A tyrosine stood out on the target, a phosphoserine phosphatase from Eubacteriales: it hydrogen-bonded to the backbone of the starting 64-residue minibinder while also lying against the binder's last helix. All structures and changes in binding reported here were predicted by calculation, and none was measured.

Target sequence: MEIYVYDFDGTIYRGDSSVDFFLFTFQRHPFSIIRILPSLMVAFLQYFLKKIKKEQLKEIFFSFLKYIPNTMEHVEKFWQQHLRKIKKWYLEKKDHSKDVIISASPEFLLEIPSREMKIYKLIASKVDSHSGHFLSPNCYGKEKVVRLKAECPEAEIKEFYSDTYSDRYLAEKAESAYLIKEDKKINFWGKE

Starting binder: MSDLSPETRAKLERLLEALRNGEDFAAVYAEVADDPDDPALIDAMQDYFTNYSPFAIIFEIIRG

That tyrosine, Y47, bordered a hydrophobic target surface that included V19, F22, L23, M41, F44 and F61. The binder covered this surface with helix 4, while its helix 1 supplied mostly polar contacts. Each trial made one or two swaps in the best binder so far, called the template.

## Trial 1: Positions 20 and 59

R20->D changed a helix 1 residue with backbone hydrogen bonds to target Y47 and K54. F59->H replaced a helix 4 ring nestled among target V19, F22, L23 and F61. The pair was predicted to be deleterious. No reliable pose emerged, but histidine may have been too polar for that pocket.

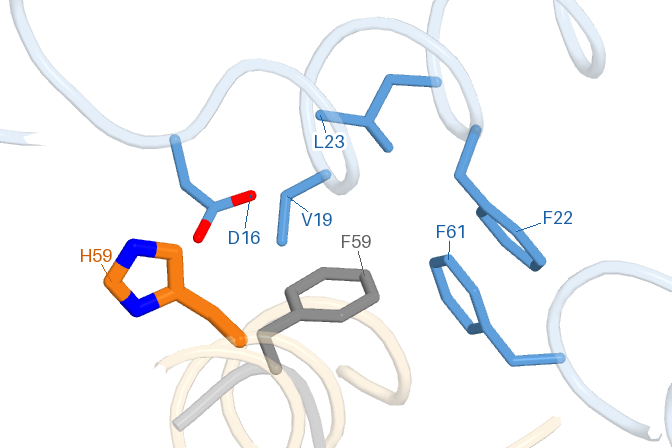
F59->H, with the old side chain in gray, the new in orange, and target D16, V19, F22, L23 and F61 in blue. Only one of the repeated predictions is pictured each time, with dashes for its possible hydrogen bonds; some don't hold up in repeat predictions, and the text doesn't count them.

## Trial 2: Position 21

N21->A shortened a helix 1 residue that only grazed target Y47, K54 and Y140. The swap was predicted to be neutral and was not kept. Although the variant's placement was uncertain, the amide seemed to contribute little.

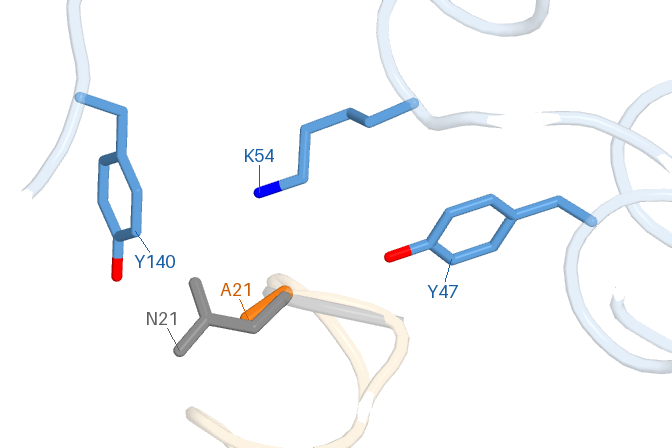
N21->A, overlaid on the earlier pose, near target Y47, K54 and Y140.

## Trial 3: Positions 62 and 63

I62->L altered a helix 4 residue that lay against target K58 and F61, with a backbone hydrogen bond to K58. R63->G removed a tail side chain resting on target D16. The calculation disfavored the pair and gave no dependable pose. Altered branching or a floppier tail could have been responsible.

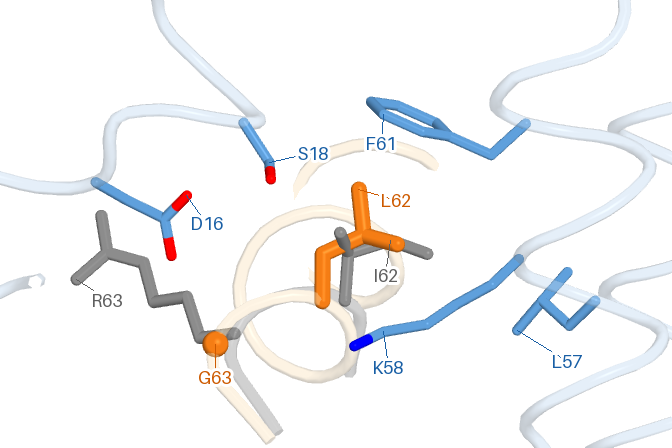
I62->L and R63->G beside target D16, K58 and F61.

## Trial 4: Positions 19 and 59

L19->E changed a helix 1 residue with a backbone hydrogen bond to target Y47, and F59->V shrank the ring in the hydrophobic pocket. Together they were expected neither to help nor to hurt, so the template stood.

The binder shifted, leaving E19 brushing target F26 and V59 packed only against target V19. Binder F25, Y29 and D37 now met target F26, Q27 and Q81, respectively, perhaps offsetting the emptier pocket.

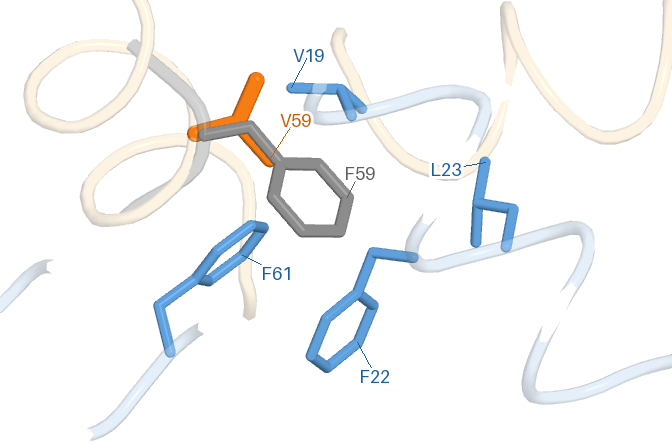
F59->V among target V19, F22, L23 and F61.

## Trial 5: Positions 21 and 62

N21->Q lengthened the residue skimming target Y47, while I62->Q put an amide where isoleucine had met target K58 and F61. This combination was expected to hurt. Its contacts could not be assigned, though a polar group plausibly suited the target's aromatic ring poorly.

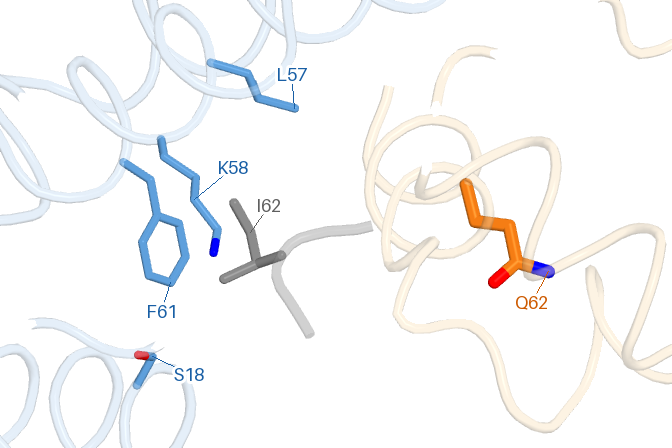
I62->Q, overlaid on the earlier pose, with target S18, L57, K58 and F61.

## Trial 6: Positions 22 and 59

G22->Y replaced a loop glycine with backbone hydrogen bonds to target Y47 and K50, and F59->Y added a hydroxyl to the ring beside target F22 and F61. The swaps were disfavored, and the pose was unresolved. The loop may have needed glycine's flexibility, or the pocket may have resisted a hydroxyl.

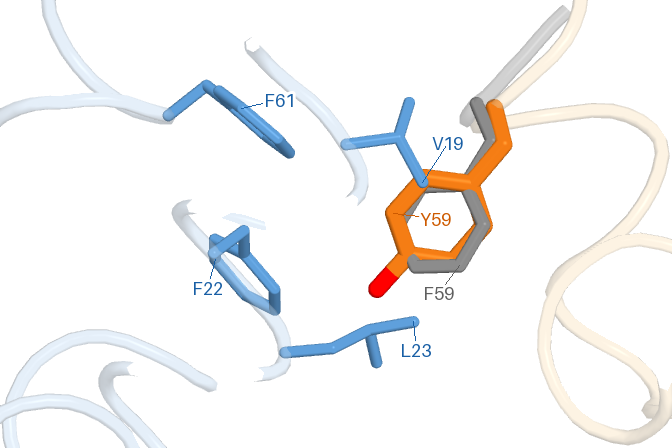
F59->Y with target V19, F22, L23 and F61.

## Trial 7: Positions 61 and 63

I61->R introduced a charge where helix 4 touched target F44, Y47, K54 and L57, while R63->M removed one beside target D16. The prediction was deleterious, with no trustworthy pose. Possible causes were repulsion from target K54 and lost attraction to the aspartate.

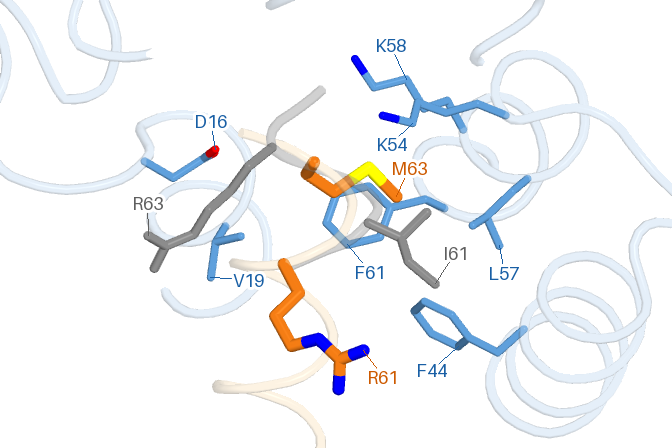
I61->R and R63->M near target D16, F44, K54 and L57.

## Trial 8: Position 62

I62->A trimmed the side chain lying on target K58 and F61. On its own, this swap was expected to hurt. The variant could not be placed reliably, but the result suggested that hydrophobic bulk mattered here, since alanine can still form backbone hydrogen bonds.

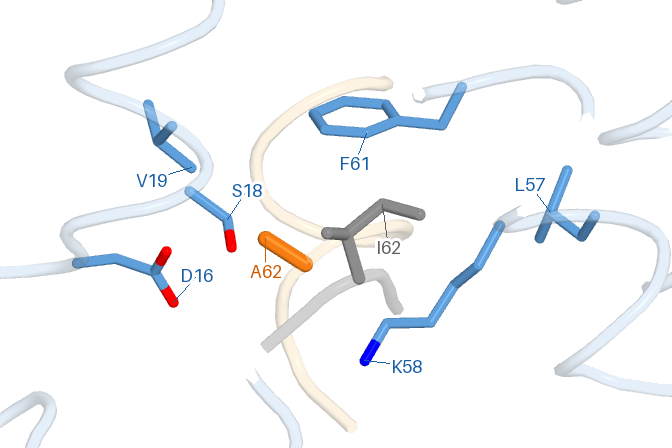
I62->A with target V19, L57, K58 and F61.

## Trial 9: Positions 59 and 61

F59->Y and I61->Q added polar groups to residues facing, respectively, the pocket around target F22 and the patch around target F44. The calculation disfavored them and left the pose uncertain. The cost of burying polar groups was a plausible cause.

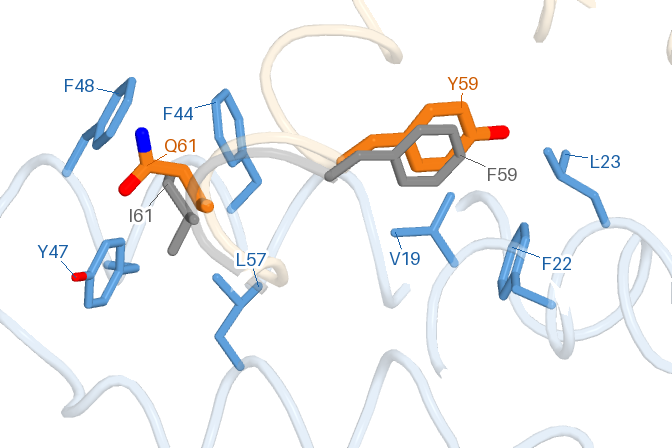
F59->Y and I61->Q among target V19, F22, L23, F44 and Y47.

## Trial 10: Positions 62 and 63

I62->L, at the contact with target K58 and F61, was now paired with R63->S, beside target D16. The pair was predicted to be deleterious. No clear pose resulted, but glycine's flexibility could not explain this case, which pointed toward leucine's shape or the missing arginine.

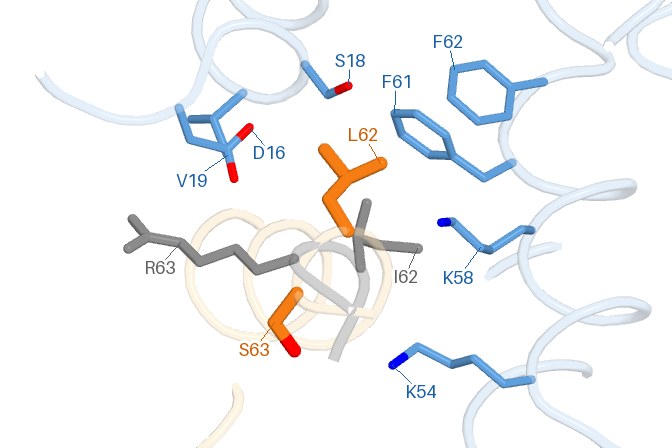
I62->L and R63->S near target D16, K54, K58 and F61.

## Trial 11: Positions 55 and 62

F55->Y modified a helix 4 ring resting on target L37 and M41, and I62->Q changed the contact with target K58 and F61. Binding was expected to suffer. The geometry remained unsettled, although the result fitted a preference for isoleucine at position 62.

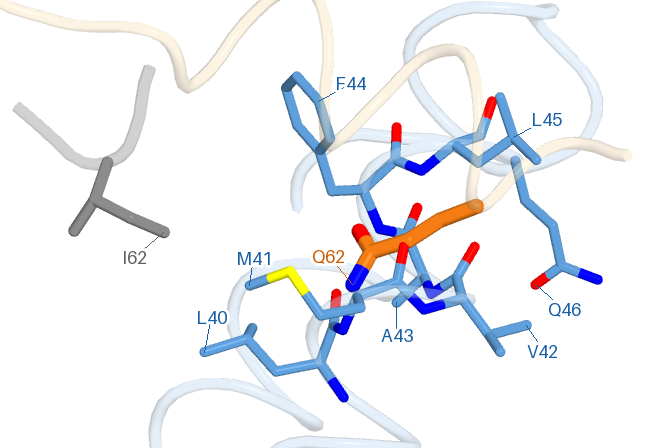
I62->Q, overlaid on the earlier pose, with target L40 through Q46.

## Trial 12: Position 45

M45->Y replaced a helix 3 residue that had no persistent contact with the target. The swap was predicted to be strongly beneficial, and the variant became the template.

Y45 lay against target L23 and hydrogen-bonded to its backbone. The binder shifted, bringing its L19 onto target F26 and its F25 onto target F26 and Q27, while its I61 left target L57. A rigid ring tipped with a hydroxyl probably anchored helix 3 as methionine could not, broadening the interface.

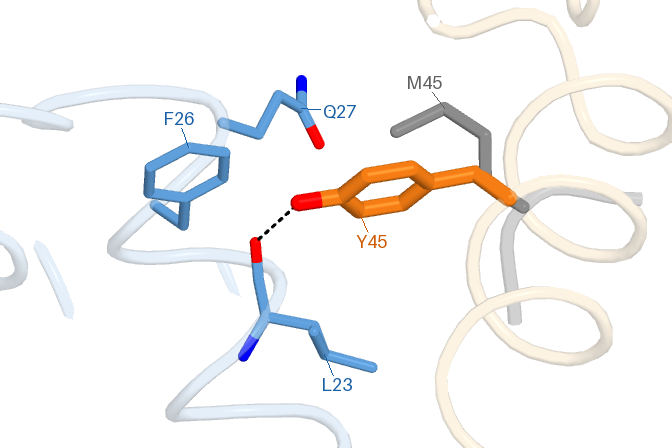
M45->Y, with the old binder overlaid on the new pose, beside target L23, F26 and Q27.

## Trial 13: Positions 30 and 57

A30->R changed a helix 2 residue with no lasting target contact, and I57->Y a helix 4 residue lying on target F44. The calculation favored the pair, and both entered the template. R30 still made no stable contact and Y57 only brushed target F44, so the contacts did not explain the gain.

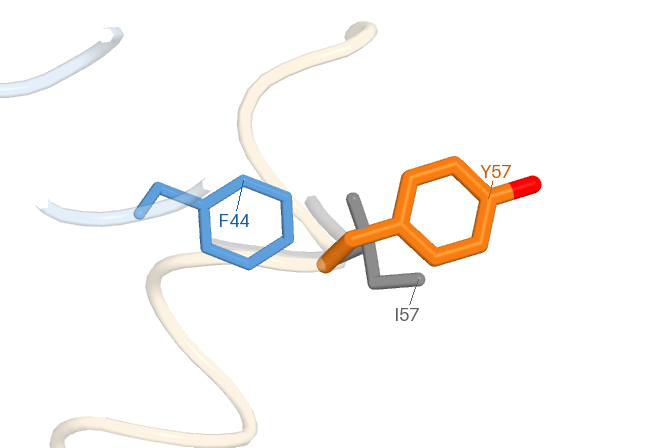
I57->Y beside target F44.

## Trial 14: Positions 29 and 49

Y29->F removed a hydroxyl from a helix 2 ring on target Q27, while F49->Y added one to a helix 3 ring on target L23. The exchange was strongly disfavored. F29 scarcely reached target Q27, whereas Y49 stayed on target L23. A weakened contact with the glutamine or an unsatisfied new hydroxyl might have been the cause.

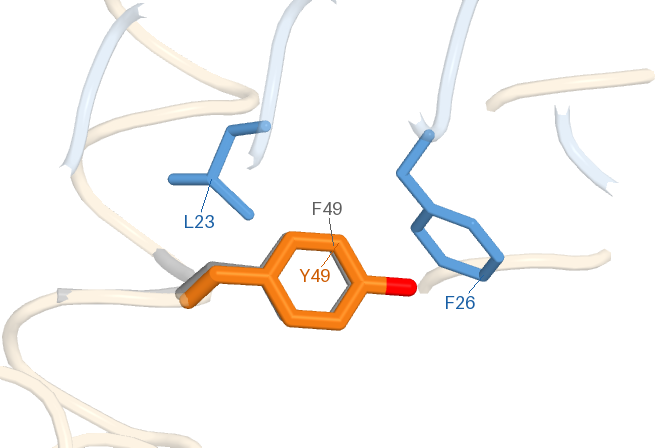
F49->Y with target L23 and F26.

## Trial 15: Position 39

P39->G replaced a helix 3 proline that rested against target R84 and shared a backbone hydrogen bond with it. This was predicted to be deleterious. Glycine kept the hydrogen bond but lost the packing, suggesting that the ring's surface, and perhaps its rigidity, mattered.

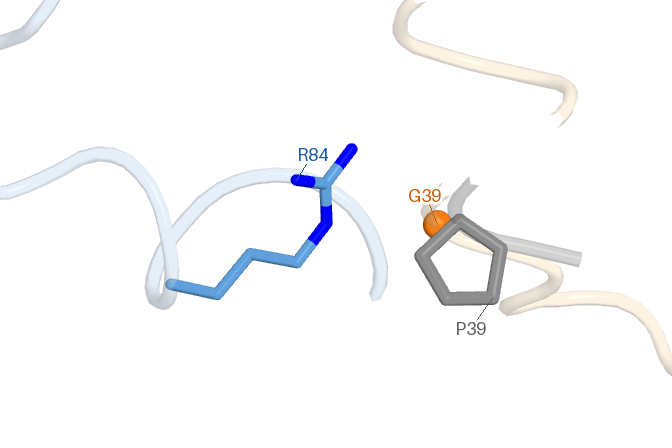
P39->G beside target R84.

## Trial 16: Positions 45 and 64

Y45->M removed the tyrosine on target L23, and G64->H enlarged the terminal residue, which had a backbone hydrogen bond to target N138. The pair was expected to hurt greatly.

M45 merely grazed target L23 and Q27. H64 kept its hydrogen bond and reached target Y140, binder D43 gained a salt bridge to target R14, and binder T50 met target V19. Binder I61 traded its backbone hydrogen bond with target K54 for packing. Given trial 12, losing the tyrosine probably outweighed the additions.

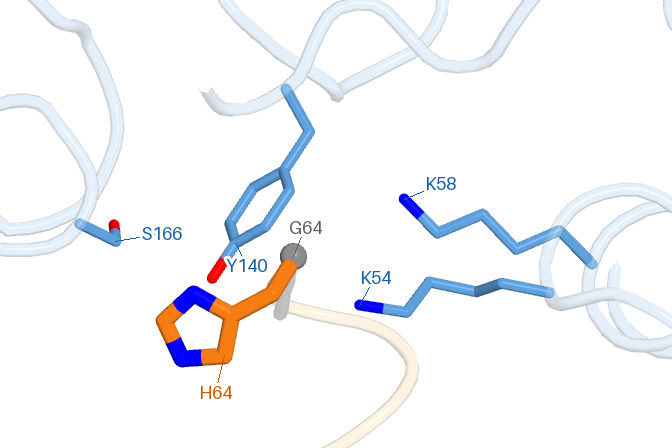
G64->H near target K54, K58, Y140 and S166.

## Trial 17: Positions 29 and 39

Y29->A removed the ring on target Q27, and P39->L replaced the proline on target R84. The calculation heavily disfavored them. A29 lost steady contact, L39 touched target R84 without the backbone hydrogen bond, and binder I62 came away from target K58. Either swap could have contributed.

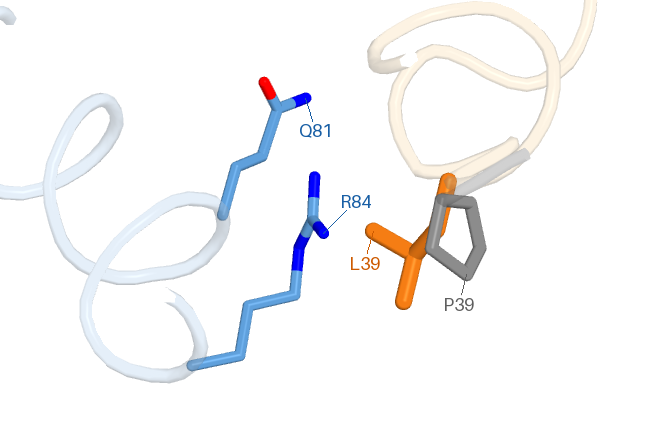
P39->L with target Q81 and R84.

## Trial 18: Positions 58 and 61

I58->A shortened a helix 4 residue lying on target M41 and F44. I61->T changed one that touched target F44 and Y47 and had a backbone hydrogen bond to target K54. The pair was predicted to be beneficial and was kept.

A58 still met target F44, and T61 preserved the isoleucine's contacts. Binder I62 exchanged target K58 for F44, and binder R63 gained a backbone hydrogen bond to target K54. Smaller side chains may have let the helix settle more closely.

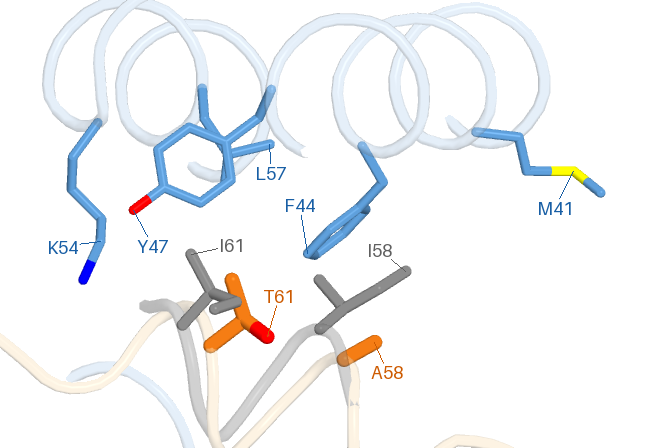
I58->A and I61->T among target M41, F44, Y47, K54 and L57.

## What the predictions favored

The best design carried M45->Y, A30->R, I57->Y, I58->A and I61->T. It was predicted to bind far better than the start, through a confidently modelled interface.

Final binder: MSDLSPETRAKLERLLEALRNGEDFAAVYREVADDPDDPALIDAYQDYFTNYSPFAYAFETIRG

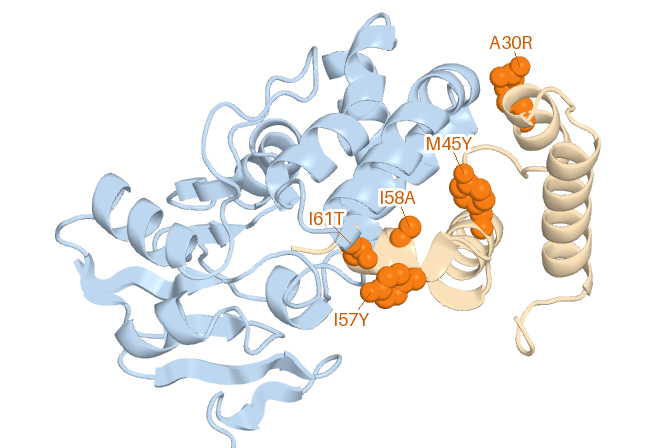
The final complex, with the target in pale blue, the binder in pale orange and the changed side chains as orange spheres.

The predictions favored a binder that gripped the target helix bearing L23, F26 and Q27 with aromatic rings. Tyrosine at binder position 45, offering both packing and a hydrogen bond, gave the only gain traced to a single swap, and F25, Y29 and F49 lay along the same target helix. At the polar edge, binder P39 and D43 engaged target R84, while binder Q46 hydrogen-bonded to target H82 and K85.

On helix 4, the favored arrangement kept hydrophobic F59 and I62 against target V19 and F61, with smaller residues at 58 and 61, tested only together, facing target F44. Valine at 59 was tolerated in a shifted pose. The clearest swaps to avoid were alanine at 62 and glycine at 39. Evidence from paired swaps also argued against polar rings at 59, long polar side chains at 61 or 62, and replacing the binder's Y29 or R63.